Interviewer: The target is the sugar fermentation stimulation protein homolog from Desulfitobacterium hafniense, and the binder is a nanobody, both numbered sequentially.

Target: MKYTNIREGQFLSRPNRFIAKVEIDGKEEICHVKNTGRCRELLIPGVTVFLQEADFEHRKTKYDLIGVRKGNRLINMDSQVPNKVFCEWLEKGYFQELQHIKQEQTFRNSRFDFYLEAGQRKIFVEVKGVTLEEEGVALFPDAPTERGVKHLRELSQAVAAGYEAYVVFIIQMKDIHYFTPNIKTHQAFGDALIQADKQGVKILALDCEVTEDSIEAGDFVTVKLVEG

Starting design: EVQLLESGGGEVQPGGSLRLSCAASGFTLSEVSMSWYRQAPGKQREWVSVIYTGGSTKYAESVKGRFTISRDNAKNTLYLQMSSLRAEDTAVYYCTSLKETDTGGIDFKMYWGQGTLVTVKP

How does this design sit?

Designer: Every structure and outcome here is predicted by a model, with none measured experimentally. The binder's CDR3 lies along a target strand, with Ile106, Phe108 and Met110 pairing backbone to backbone with target Gln103, Ile101 and Gln99. Binder Ser33, Tyr37, Trp47 and Tyr52 meet the target helix bearing Glu88, Glu91 and Lys92, while Ser56 and Lys58 in CDR2 reach target Glu216.

Interviewer: What does Asp107Gly do in CDR3?

Designer: It scores below the starting design, which stays the parent, the best design so far. Asp107 rests against target Lys102, whereas the mutant has no reliable placement. Glycine may both remove that support and loosen the loop.

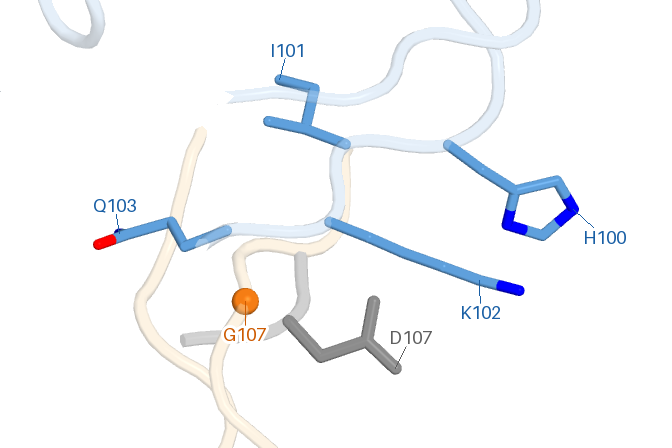
Asp107Gly beside target Ile101, Lys102 and Gln103, with the old side chain gray, the new one orange and target residues blue. In every panel, a dashed line is a polar contact in that particular model; the text counts only contacts that most of the models share.

Interviewer: And Tyr52Asn, in CDR2?

Designer: Computed binding goes down. Tyr52 lies against target Glu88 and hydrogen-bonds to its backbone. With asparagine, probably too short to do the same, the pose becomes uncertain.

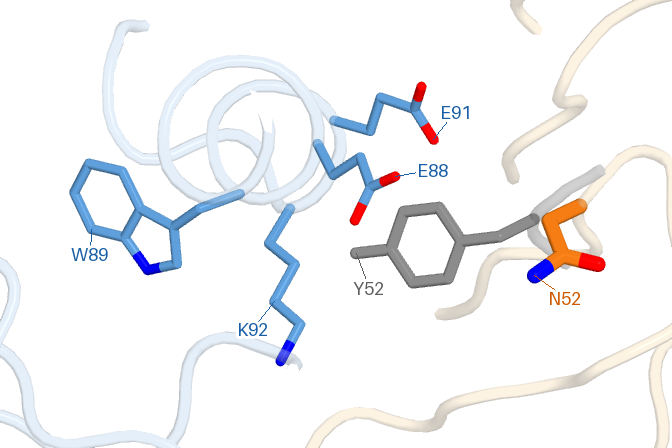
Tyr52Asn with target Glu88, Trp89, Glu91 and Lys92.

Interviewer: What about Tyr52Lys?

Designer: That is also disfavored by the calculation, again without a dependable pose. A positive charge near target Glu88 apparently cannot replace the ring and its hydroxyl.

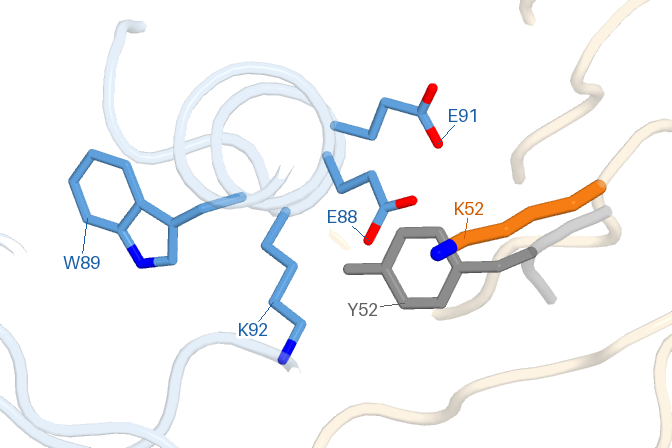
Tyr52Lys with target Glu88, Trp89, Glu91 and Lys92.

Interviewer: How does Phe108Leu fare in CDR3?

Designer: It scores above the parent and replaces it. Leucine keeps the backbone bond to target Ile101 and adds packing against Ile101 and Cys87, although binder Lys58 loses its salt bridge to target Glu216. The smaller, branched side chain seems to fit this patch better.

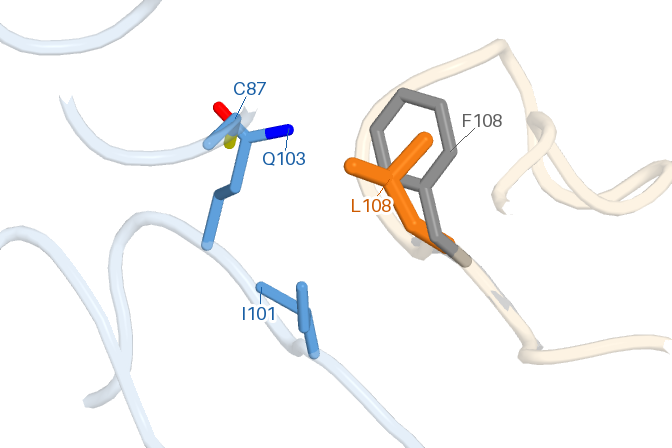
Phe108Leu with target Cys87, Ile101 and Gln103.

Interviewer: What happens with Asp107His?

Designer: Computed binding goes down sharply. Aspartate leans on target Lys102, but the histidine mutant cannot be placed with confidence. Losing the negative charge beside that lysine may matter, as may the added bulk.

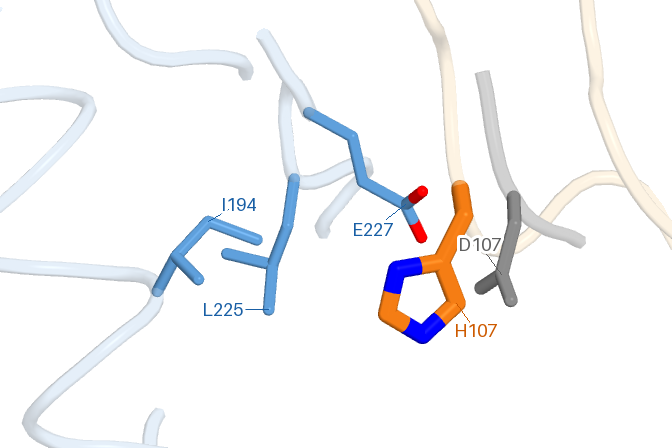
Asp107His, with the old binder overlaid on the new pose, near target Ile194, Leu225 and Glu227.

Interviewer: And Gly54Trp in CDR2 with Leu98Asn in CDR3?

Designer: The pair is far inferior by the score. In the parent, Gly54 only grazes target Lys2, while binder Leu98 sits against target Glu91 and Ile101. The mutant's pose is unreliable, and either the added bulk or the lost hydrophobic packing could be responsible.

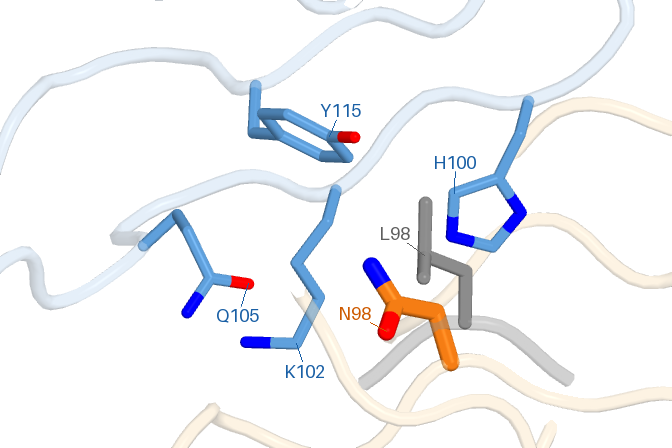
Leu98Asn, with the old binder overlaid on the new pose, near target His100, Lys102 and Tyr115.

Interviewer: What about Gly104Tyr in CDR3?

Designer: It is computed to be unfavorable. Neither residue touches the target consistently. Elsewhere, binder Lys58 regains its bridge to target Glu216 and binder Gly105 bonds to target Gln103, while binder Ser56 and Lys109 lose contacts. These exchanges don't clearly explain the result.

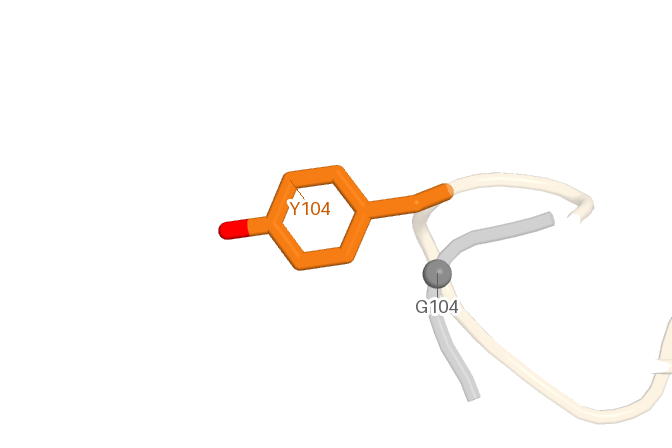
Gly104Tyr, with no target residue close enough to draw.

Interviewer: How does Lys58Ser do in CDR2?

Designer: It scores far above the parent and is carried forward. Lysine merely brushes target Lys92, Glu209, Glu216 and Ala217, whereas serine hydrogen-bonds to both Lys92 and Glu216. A small hydroxyl can donate and accept hydrogen bonds, which probably suits a spot between opposite charges.

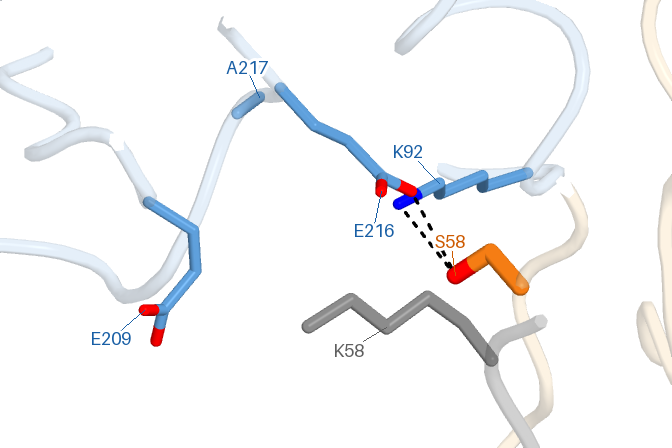
Lys58Ser with target Lys92, Glu209, Glu216 and Ala217.

Interviewer: And Ser33Asn in CDR1 with Asp107Thr?

Designer: Together they are disfavored by the calculation. Asn33 keeps serine's hydrogen bond to target Glu91 and adds packing, but Thr107 hardly reaches target Lys102. Binder Tyr52 also trades its packing against target Glu88 for a bond to Glu216. The other losses at 107 make threonine a suspect, though it isn't isolated here.

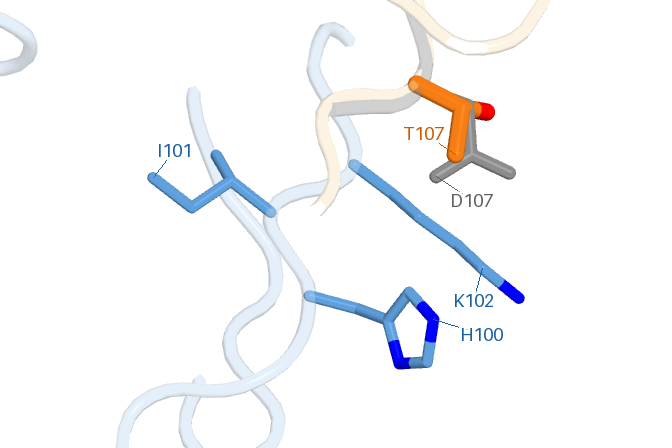
Asp107Thr with target His100, Ile101 and Lys102.

Interviewer: What do Leu98Tyr, Ile106Thr and Lys109Ser do to CDR3?

Designer: That mutant scores far below the parent. The original residues engage target Glu91, Ile101, Gln103 and His100, and with all three replaced no convincing pose emerges. The blame cannot be divided among them.

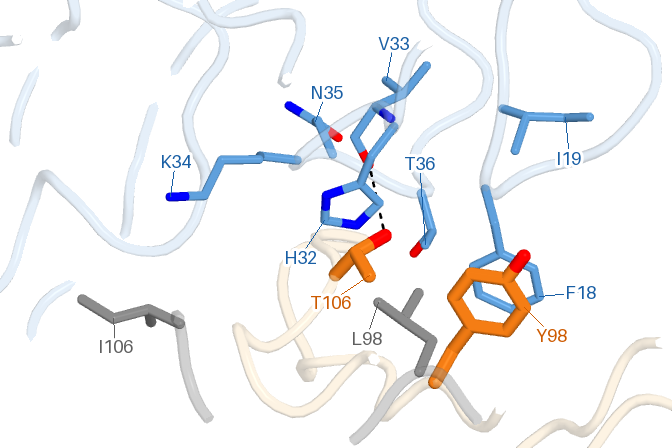
Ile106Thr and Leu98Tyr, with the old binder overlaid on the new pose, near target Phe18, His32 and Lys34.

Interviewer: What about Ser58Lys, Leu108Phe and Met110Arg together?

Designer: They are computed to be strongly unfavorable. Lys58 bridges to target Glu216 but crowds the like-charged Lys92, and Phe108 loses leucine's packing against target Ile101. Arg110 adds a salt bridge to target Glu91, while binder Ser33 and Tyr37 lose hydrogen bonds. Reversing both earlier gains plausibly explains the drop, leaving arginine's own effect unclear.

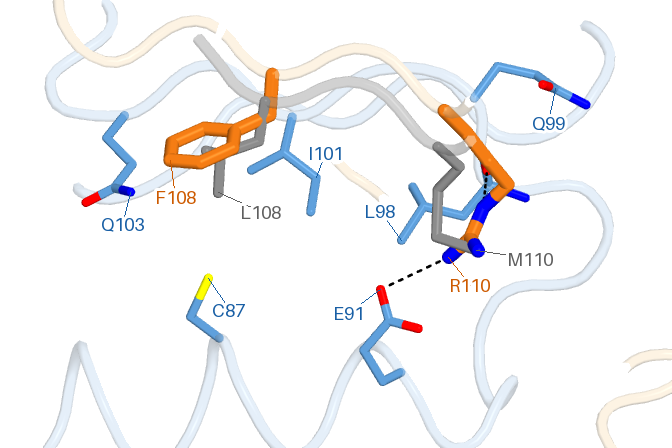
Leu108Phe and Met110Arg with target Cys87, Glu91, Gln99 and Ile101.

Interviewer: And Leu98Arg alone?

Designer: It is inferior by the score. Arginine keeps leucine's packing partners, forms a salt bridge with target Glu91 and bonds to the backbone of target Cys87. The richer contacts don't explain the loss; perhaps burying a large charged group costs more than they return.

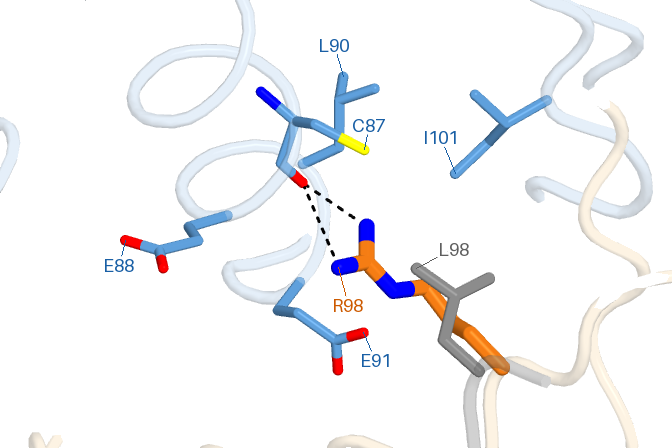
Leu98Arg with target Cys87, Glu91 and Ile101.

Interviewer: How about Ser58Lys, Asp107Tyr and Leu108Phe?

Designer: Computed binding goes down steeply. The parent's residues engage target Lys92, Glu216, Lys102 and Ile101, while the mutant has no trustworthy placement. It undoes both gains and removes the aspartate, so all three substitutions may contribute.

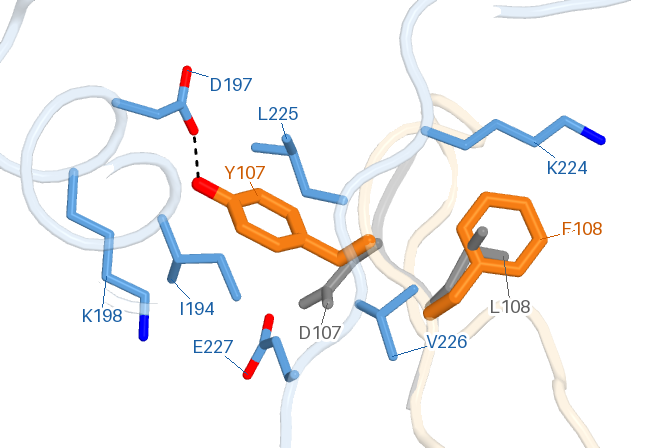
Leu108Phe and Asp107Tyr, with the old binder overlaid on the new pose, near target Ile194, Lys198 and Leu225.

Interviewer: What does Ser58Glu do?

Designer: It scores below the parent. Serine's hydrogen bonds give way to a salt bridge with target Lys92 and a like charge beside target Glu216. This mirrors lysine: either charge probably attracts one neighbor and repels the other.

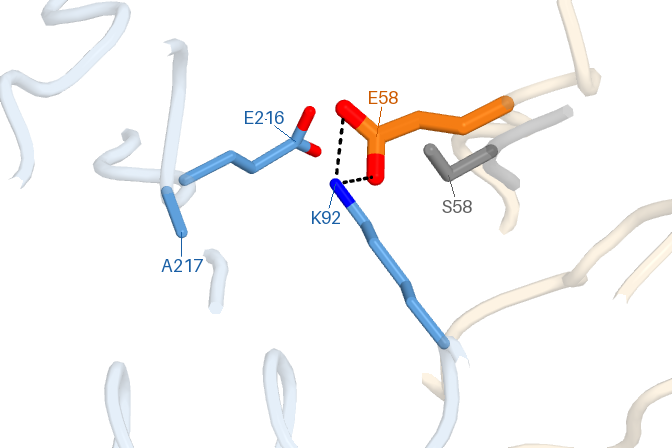
Ser58Glu with target Lys92, Glu216 and Ala217.

Interviewer: And Ile106Val?

Designer: Computed binding is essentially unchanged, so the parent stays. Valine keeps the backbone pairing with target Gln103 and adds contact there, while binder Asp107 and Met110 lose packing. Those effects may cancel.

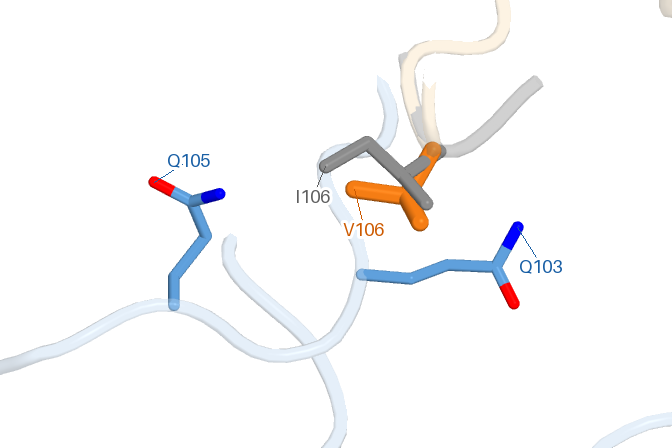
Ile106Val with target Gln103 and Gln105.

Interviewer: What about Ser56Thr in CDR2 with Ile106Leu and Met110Arg?

Designer: This mutant is favored by the calculation and becomes the parent. Thr56 skims target Lys2 and Glu216, where serine has no steady contact. Leu106 retains the backbone pairing and settles against target Gln103 and Glu104. Arg110 keeps methionine's contacts with target Gln99, adding a salt bridge to Glu91 and a bond to the backbone of target Leu98.

Nearby, binder Ser35 takes over from Ser33 at target Glu91, binder Arg45 bridges to target Glu97, and binder Tyr37 releases target Gly93. No single substitution can take the credit.

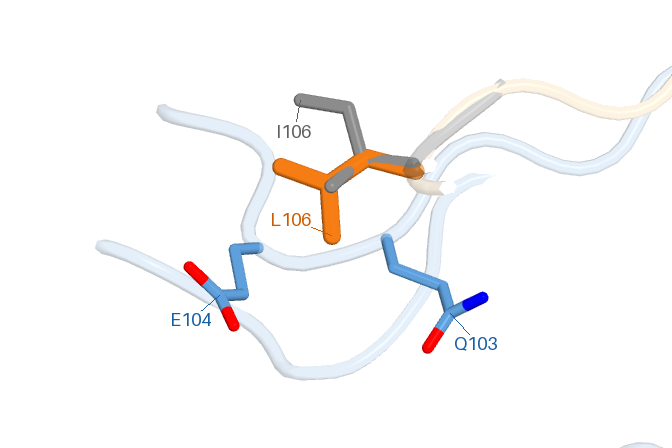
Ile106Leu with target Gln103 and Glu104.

Interviewer: And Val32Ala in CDR1 with Lys109Gln in CDR3?

Designer: Computed binding goes up, and both are kept. Neither residue at 32 has a lasting target contact. Gln109 exchanges lysine's packing against target His100 for a hydrogen bond to the backbone of Gln99, and binder Leu98 regains contact with target Glu91. The new bond may help, but the two substitutions aren't separated.

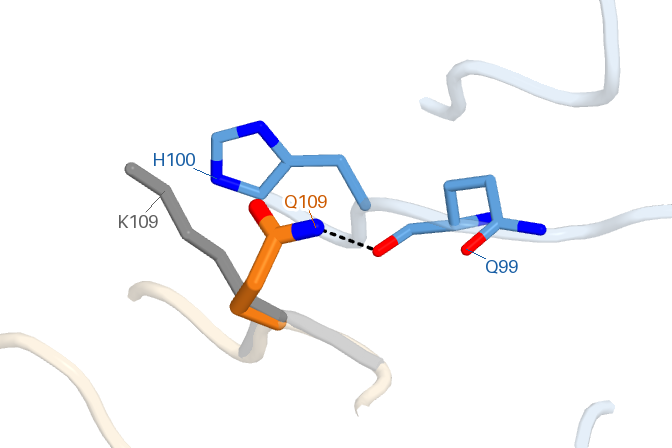
Lys109Gln with target Gln99 and His100.

Interviewer: Which design is best overall?

Designer: That one, carrying Val32Ala, Ser56Thr, Lys58Ser, Ile106Leu, Phe108Leu, Lys109Gln and Met110Arg. It scores far above the start, with a confidently predicted interface.

Final design: EVQLLESGGGEVQPGGSLRLSCAASGFTLSEASMSWYRQAPGKQREWVSVIYTGGTTSYAESVKGRFTISRDNAKNTLYLQMSSLRAEDTAVYYCTSLKETDTGGLDLQRYWGQGTLVTVKP

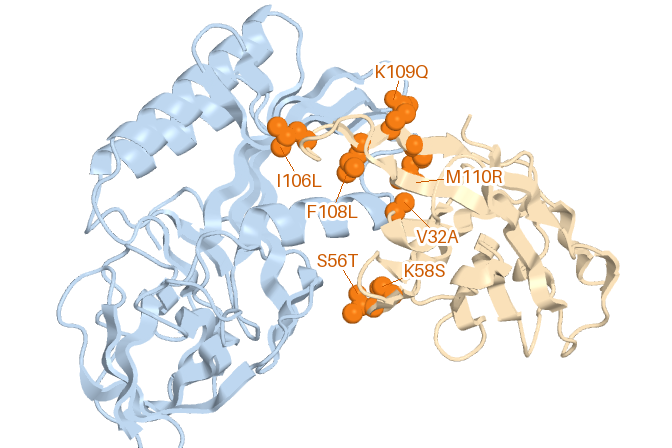
The final complex, with the target pale blue, the binder pale orange and side chains that differ from the start as orange spheres.

Interviewer: So what does this target want from a binder?

Designer: The predictions favor a CDR3 that pairs with target Gln99, Ile101 and Gln103 through its backbone, with leucine at 108, aspartate at 107 beside target Lys102, and an aliphatic residue at 106. Against the helix, they favor binder Tyr52 and Leu98, supported by Ser35, Tyr37 and Trp47. Between target Lys92 and Glu216, they favor a small neutral hydroxyl at binder position 58. Binder Gln109 and Arg110 fit too, though their evidence comes only from combinations.

They disfavor either charge at 58, phenylalanine at 108, arginine at 98, and the tested replacements of Tyr52 and Asp107. An extra salt bridge alone does not guarantee better computed binding.